An arginine juts from a helix in the ACT domain of Helmi_18680, a UPF0735 protein from Heliobacterium modesticaldum, offering an antibody both a charged tip and a long stem to lean on. Nearby, leucines and isoleucines form a greasy patch where the helix meets a strand.

The target sequence: SVSLLLEHHPGILSRVLNTVAAMEGNILTINQSVPEKGLAPVAFVLDRSRMSVDLPRLLAELRQLTGVRSAQLVGS

The starting antibody Fv: VH: EVQLVQSGAEVKKPGSSVKVSCKASGGTSNIYSISWVRQAPGQGLEWMGGILSVDGSTNYAQKFQGRVTITADESTSTAYMELSSLRSEDTAVYYCARYPFYGPDLNTSWGQGTLVTVSS VL: NFMLTQPHSVSESPGKTVTISCTRSSGSIEGNNLYWYQQRPGSAPTTVIYRVKRRPSGVPDRFSGSIDSSSNSASLTISGLKTEDEADYYCQSYDFDLDDYVFGGGTKLTVL

In silico complex, binder last:
């Protein structure tokens, strides 16, 4: 799983999803928690079988998006 | 496969509003966006705005900001686009397009189009 | 925001190969999702390429997509051209800065 902490603004989640798509990731599930103090936790399960980059690279790209406060791998 | 069926053609007067529906059937992904795209006679495709299924967030092209409202009703699998303050240059075919982020086939599905004619 | 520029029209004979370009005016075309659509007269668009180079099921392998970073452009290549390929073709890309989707101006392909 990948865990994100997002600023609660229109378009932040859409940019996350499009980043994953651009790297040919396939999102199997996504869960968004209720925002508190302008921040929303989001977690998704990623199918990496067709991904064009490795997971560290994807996390780095996600962290660079405006409005993404953190991105990390969770579990295993 | 996902099928998108849009509401029927409409004839409107300048200054009024139109609301077009786009009903989805089939498909296995609940992670997708719905875009609305229009095409004036003899012209190209023009993106108007979209809505993300996961959180209901919307975004609109600058040209349409303030005149377009996109909504969705997940219980009926239907998205809506409302365009207000209609003018003759809004005469166009309006399409919905569905962009999945999950599933075995990640291509875009298109509705059949809805002709909206704005005339006095 | 950016523009996607396509040639207004292209033509080629049956059996030959045609390439339709899609050039991004600002920002990199790389690292962005990109689609190609075919639209026959009187019909809704259909997708011929998604995610830069992938073909939906049912689209012949003579359709291919590519990126050229040096020219900041994408290309749709149609080999073994058939008269049924005569259509308008549009590219589309996502703009991460504006969270919107930009279409190219469209290219009319004539098969002579």
């Amino acid at each position: 799983s990948v865990s994100l902490l997002l600023e609660h603004h229109p378009g932040i989640l859409s940019r996350v999803l499009n980043t994953v798509a651009a790297m040919e990731g396939n999102i199997l599930t996504i869960n968004q928690s209720v925002p508190e103090k302008g921040l929303a936790p989001v977690a998704f399960v990623l199918d990496r079988s067709r991904m064009s980059v490795d997971l560290p690279r994807l996390l780095a790209e996600l962290r660079q998006l405006t409005g993404v406060r953190s991105a990390q791998l969770v579990g295993s | 496969e996902v099928q998108l069926v849009q509401s029927g053609a409409e004839v409107k007067k300048p200054g009024s509003s139109v609301k077009v529906s786009c009903k989805a059937s089939g498909g296995t992904s609940n992670i997708y966006s719905i875009s609305w795209v229009r095409q004036a006679p003899g012209q190209g495709l023009e993106w108007m705005g979209g809505i993300l299924s996961v959180d209901g967030s919307t975004n609109y092209a600058q040209k349409f900001q303030g005149r377009v409202t996109i909504t969705a009703d997940e219980s009926t699998s239907t998205a809506y686009m409302e365009l207000s303050s209609l003018r003759s240059e809004d005469t166009a075919v309006y399409y919905c397009a569905r962009y999945p982020f999950y599933g075995p086939d990640l291509n875009t599905s298109w509705g059949q189009g809805t002709l909206v004619t704005v005339s006095s | 925001n950016f523009m996607l520029t396509q040639p207004h029209s292209v033509s080629e004979s049956p059996g030959k190969t045609v390439t339709i370009s899609c050039t991004r005016s600002s920002g990199s075309i790389e690292g962005n999702n990109l689609y190609w659509y075919q639209q026959r007269p009187g019909s809704a668009p259909t997708t011929v390429i998604y995610r830069v180079k992938r073909r939906p099921s049912g689209v012949p392998d003579r359709f291919s997509g590519s990126i050229d970073s040096s020219s900041n452009s994408a290309s749709l290549t149609i080999s073994g051209l058939k008269t049924e390929d005569e259509a308008d073709y549009y590219c589309q890309s996502y703009d991460f800065d504006l969270d919107d989707y930009v279409f190219g101006g469209g290219t009319k392909l004539t098969v002579l």

Binder residues carry H: or L: for the heavy or light chain, and target residues have no prefix. Numbering runs sequentially along each chain rather than by an antibody scheme. At the start, the light chain gathers around that arginine, R15, and nearby N18, while the heavy chain covers L13, L17 and the strand from I27 to I30.

All structures and effects on binding here are computed by a prediction model, not measured.

## Neighbouring rings in CDR-H3

What happens with F to Y at position H:101 and Y to S at position H:102? The predicted effect is strongly negative, and the starting design remains the baseline.

H:F101 rests against L17, N18 and A21 and forms a backbone hydrogen bond with I27, while H:Y102 lies on I27 and L28. The mutant cannot be placed reliably. A hydroxyl may be unwelcome beside L17 and A21, but this pair does not separate the two changes.

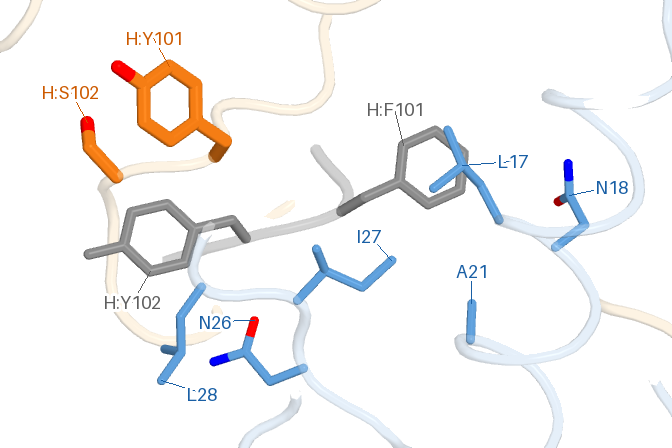
F to Y at H:101 and Y to S at H:102, overlaid on the earlier pose, with old side chains gray, new ones orange, and target residues including L17, A21, I27 and L28 blue. The close-ups each come from a single predicted structure, whose polar contacts are dashed; the text follows the consensus of the predictions, so the two can differ.

## Two loops, two changes

How about Y to S at position H:102 with F to Y at position L:96? The predicted effect is positive, and both changes enter the baseline.

L:Y96 keeps its predecessor's contacts with R15 and L65 and adds hydrogen bonds to the side chain and backbone of T19, which plausibly suits a ring with a polar tip. H:S102 still touches I27 but gives up L28, and L:D97 loses its backbone hydrogen bond to R15. Either change could be behind the gain.

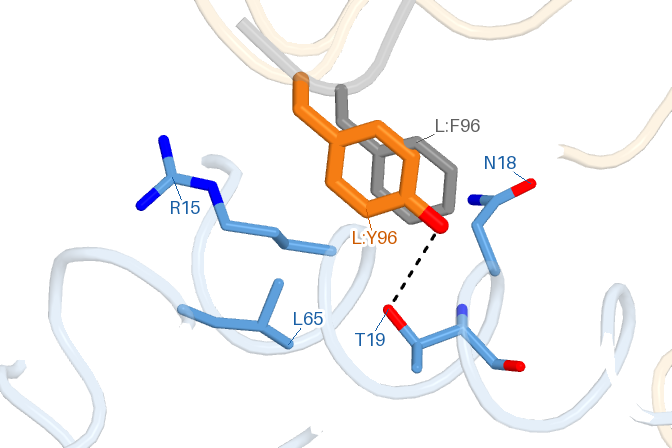
F to Y at L:96, beside R15, N18, T19 and L65.

## Along the helix

Does the helix favor N to M at position L:33 plus D to Y at position L:99? The predicted effect is neutral, so neither is kept.

Methionine reaches N18 and A21 as well as A22, the asparagine's partner. L:Y99 adds contact with I12 but replaces a salt bridge to R15 with a hydrogen bond. Gains and losses may cancel, or both changes may matter little.

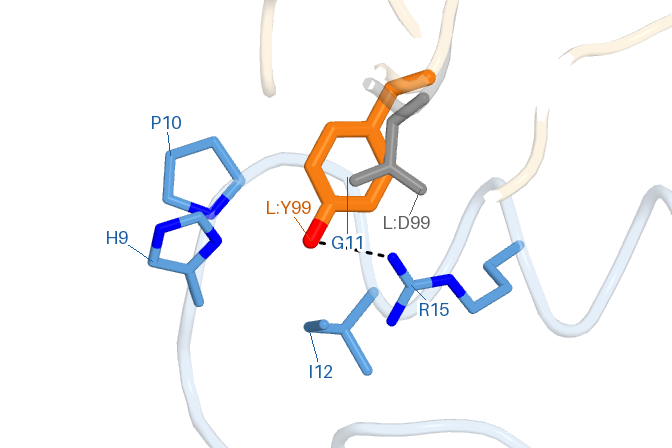
D to Y at L:99, with G11, I12 and R15.

## A ring in CDR-H2

What does L to F at position H:52 do? Its predicted effect is sharply negative, and leucine stays.

H:L52 sits against L13 and L17, whereas the mutant has no dependable binding pose. Both side chains are hydrophobic, so shape is the likely issue: a broad, rigid ring may not fit where a branched chain does.

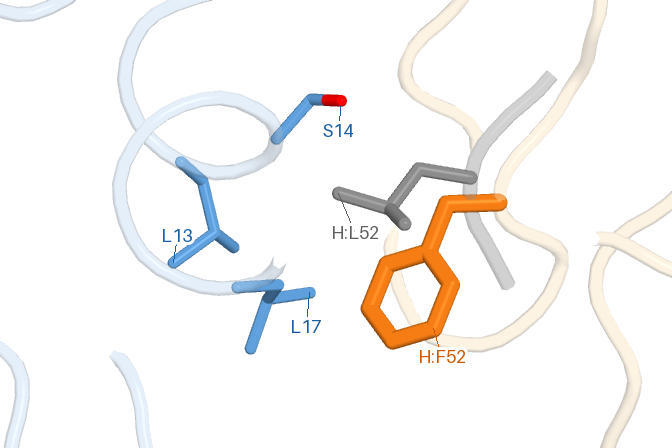
L to F at H:52, overlaid on the earlier pose near L13, S14 and L17.

## Methionine and tyrosine

And F to M at position H:101, together with D to Y at position L:99? The baseline stands, as the predicted effect is strongly negative.

H:M101 holds on to L17 and the backbone bond with I27 but loses N18 and A21. L:Y99 again forfeits the salt bridge, and L:Y96 slips off L65. Since L:Y99 appeared in a neutral pair, the missing phenyl ring is the likelier cause, though it is not tested alone.

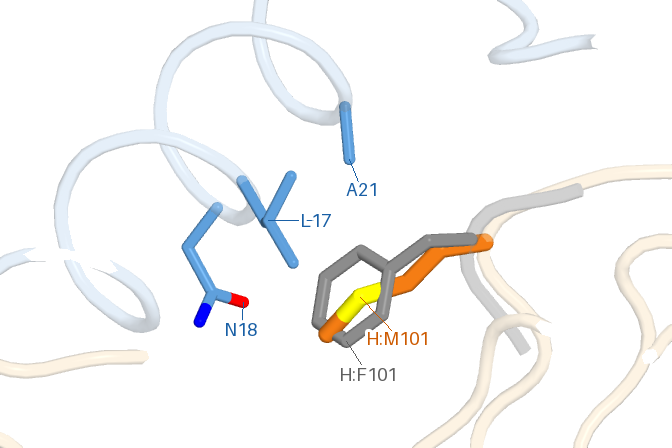
F to M at H:101, facing L17, N18 and A21.

## Leucine in CDR-L1

What comes of N to L at position L:33? Here the predicted effect is positive, and this mutant becomes the baseline.

Where asparagine touches only A22, leucine spans N18, A21 and A22. The two alanines present a low, nonpolar surface on the helix, and covering it with a hydrophobic side chain probably explains the gain. Methionine reached the same residues, but its effect was entangled with a second change.

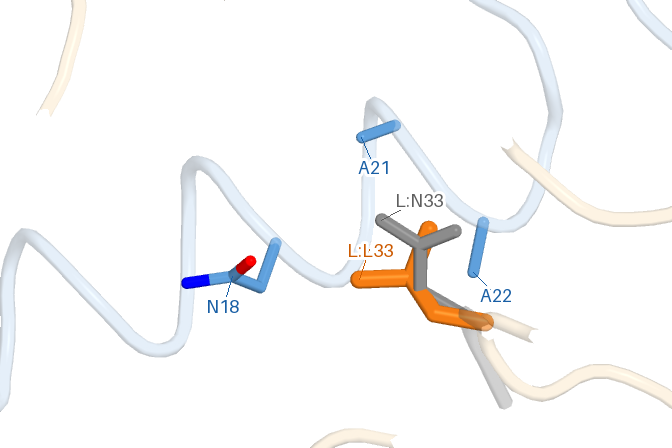
N to L at L:33, next to N18, A21 and A22.

## Tryptophan in CDR-L3

How does Y to W at position L:94 fare? The predicted effect is negative, so tyrosine is retained.

Either ring lies against R15 and N18, but only tyrosine hydrogen-bonds to S14. In the mutant, L:Y96 also loses its bonds to T19, and H:I31 leaves I27. The bulkier ring may be nudging the wider interface.

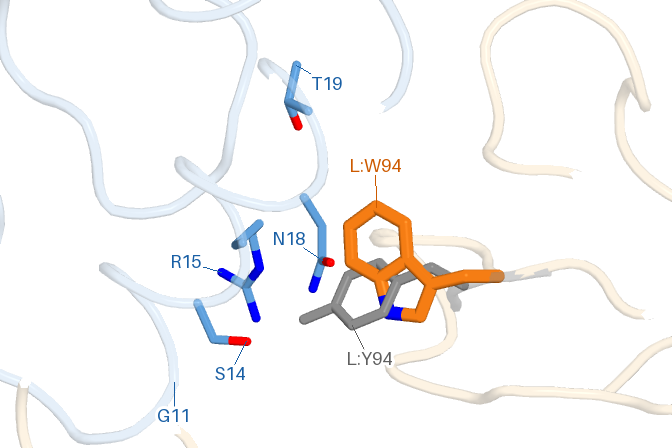
Y to W at L:94, with S14, R15, N18 and T19.

## A charge at the rim

What follows from N to R at position H:59? A large negative effect is predicted, and the change is dropped.

H:N59 only grazes P10, G11 and S14, and arginine finds no lasting partner on the target. Meanwhile, L:D99 loses its contact with G11 and its salt bridge to R15. The new positive charge may compete for that aspartate or repel R15.

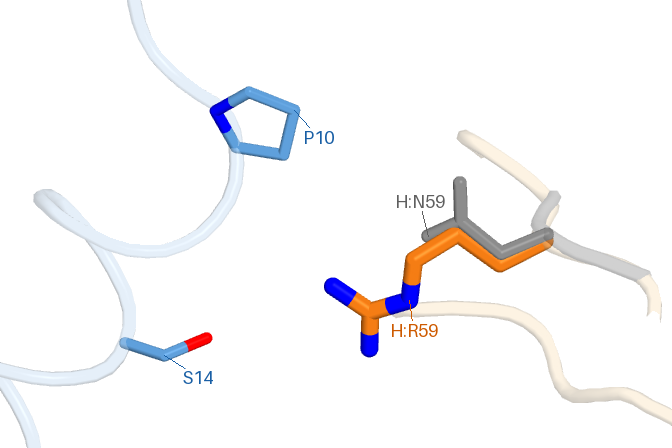
N to R at H:59 near P10 and S14, with the old binder overlaid on the new pose.

## Two branched side chains

Suppose T to V at position H:58 comes with R to I at position L:51? The predicted effect is heavily negative, leaving the baseline as it is.

H:T58 merely brushes P10, while L:R51 rests on A21 and hydrogen-bonds to the backbone of G25. Isoleucine's side chain cannot make that bond, a plausible cost. With two changes and no trustworthy pose, however, the cause remains open.

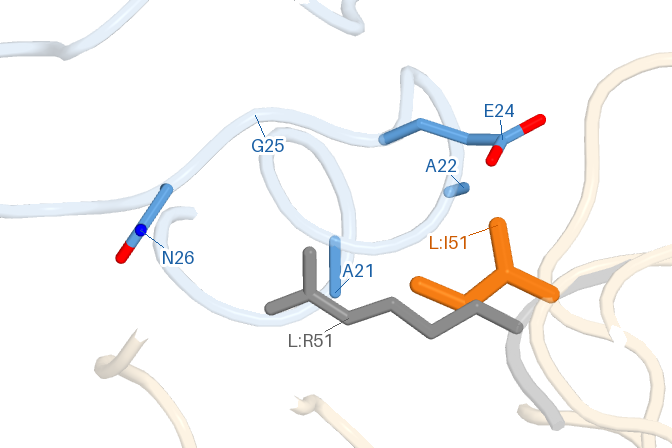
R to I at L:51, overlaid on the earlier pose by A21, E24 and G25.

## Histidine beside T19

Does Y to H at position L:96 make a difference? The predicted effect is about nil, and L:Y96 stays.

Histidine keeps the backbone bond to R15 and a hydrogen bond to T19, but sheds tyrosine's packing. Nearby, L:D99 swaps its R15 salt bridge for a bond to S14, and the backbone of L:D97 bonds to R15. This polar network seems able to rearrange at little cost.

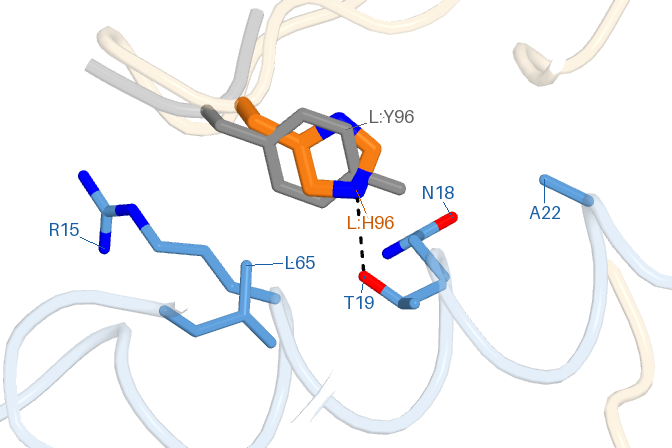
Y to H at L:96, among R15, N18, T19, A22 and L65.

## Revisiting H:102

What if S to Y at position H:102 restores the original residue? The predicted effect is negative, so serine carries on.

Serine now only skims N26 and I27, and tyrosine regains its seat on I27 and L28. Yet H:L106 loses N26, and L:D99 again trades its salt bridge for S14. That trade was tolerated in the previous mutant, so crowding within CDR-H3 may be the better explanation. This single change shows that the predictions prefer serine here, despite its lighter contact.

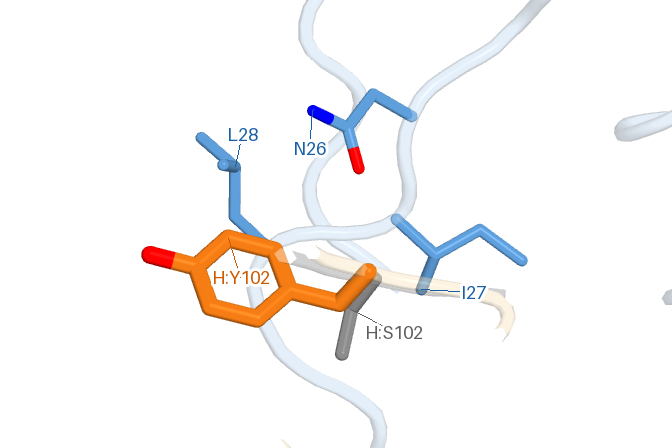
S to Y at H:102, alongside N26, I27 and L28.

## Along the strand

How does the strand take I to Y at position H:31? The predicted effect is neutral, and the baseline keeps isoleucine.

Tyrosine still meets T29 and I30, exchanging contact with I27 for a hydrogen bond to the backbone of I30. A strand can offer both side chains and backbone groups, and these two ways of engaging it appear comparable.

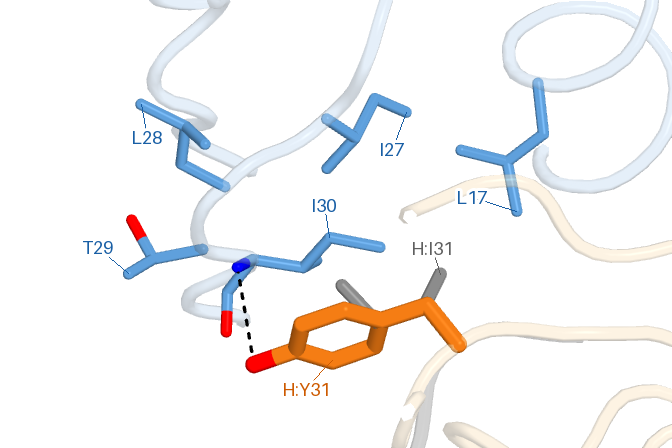
I to Y at H:31, with L17 and residues I27 to I30.

## An aspartate in CDR-H2

What about D to S at position H:55? Predicted binding is essentially unchanged, and serine is not adopted.

Aspartate has only glancing contact with L13 and Q32, and serine with L13 alone. H:V54 also loses its contact with L13, without evident cost. The charge at this edge seems to contribute little.

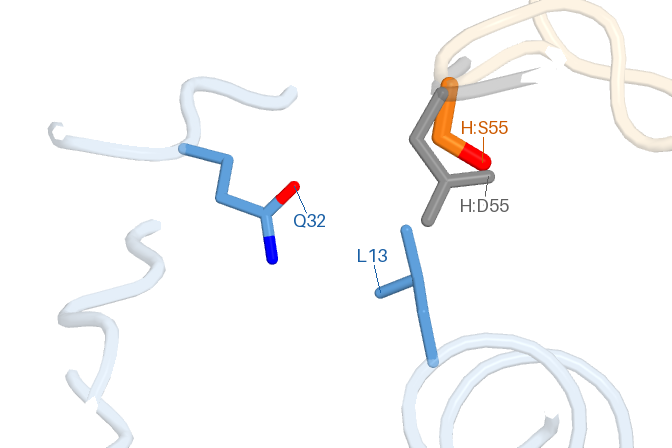
D to S at H:55, near L13 and Q32.

## Proline and glycine

How do L to P at position H:106 and N to G at position H:107 play out? Their predicted effect is strongly negative, and both are set aside.

H:L106 leans on N26, while H:N107 has no consistent target contact. The mutant's placement is too uncertain to interpret. Proline restricts a backbone and glycine loosens it, so together they may reshape the loop that carries H:F101.

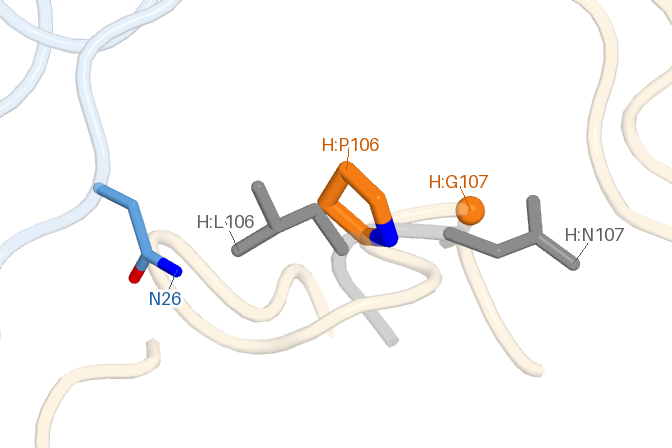
L to P at H:106 and N to G at H:107, overlaid on the earlier pose beside N26.

## Tyrosine and proline

Where does F to Y at position H:101 lead when joined by L to P at position H:106? The predicted effect is steeply negative, and the baseline holds.

The original residues touch L17, N18, A21, N26 and I27 between them, and the mutant yields no convincing complex. Each change has appeared in another poorly ranked pair, so both are suspect, but neither is isolated.

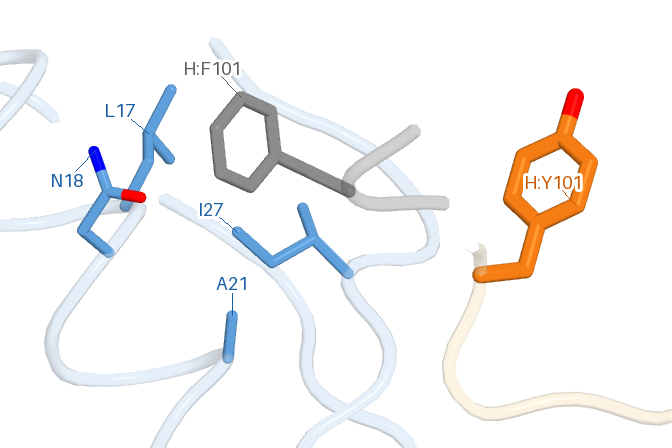
F to Y at H:101, overlaid on the earlier pose with L17, N18, A21 and I27.

## What this target wants

The best design combines Y to S at position H:102, N to L at position L:33 and F to Y at position L:96. Its interface is confidently modelled, and the predicted effect relative to the start is strongly positive.

Its sequence: VH: EVQLVQSGAEVKKPGSSVKVSCKASGGTSNIYSISWVRQAPGQGLEWMGGILSVDGSTNYAQKFQGRVTITADESTSTAYMELSSLRSEDTAVYYCARYPFSGPDLNTSWGQGTLVTVSS VL: NFMLTQPHSVSESPGKTVTISCTRSSGSIEGNLLYWYQQRPGSAPTTVIYRVKRRPSGVPDRFSGSIDSSSNSASLTISGLKTEDEADYYCQSYDYDLDDYVFGGGTKLTVL

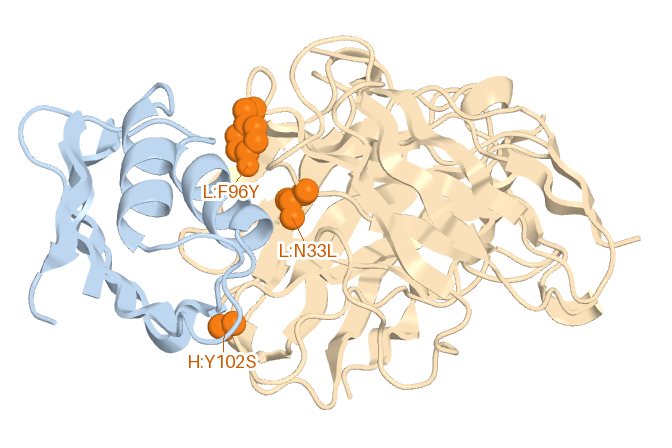
The final complex, with the target pale blue, the binder pale orange and side chains that differ from the start as orange spheres.

The predictions favor a closely fitted hydrophobic centre: phenylalanine at H:101 between helix and strand, leucine at H:52 on L13 and L17, and leucine at L:33 over A21 and A22. Beside it, they prefer a small serine to tyrosine at H:102.

Around that centre, they favor polar partners: tyrosine at L:94 for S14, and a hydrogen-bonding ring, tyrosine or histidine, at L:96 for T19. The best design also pairs L:R51 with the G25 backbone, L:R54 with E24 and L:D99 with R15, although that last salt bridge appears negotiable. H:31 and H:55 each tolerate the alternative tried.

The predictions argue against larger rings at H:52 and L:94, and against arginine at H:59. Less directly, since the evidence comes from paired changes, they discourage replacing H:F101 or L:R51, or putting proline and glycine at H:106 and H:107.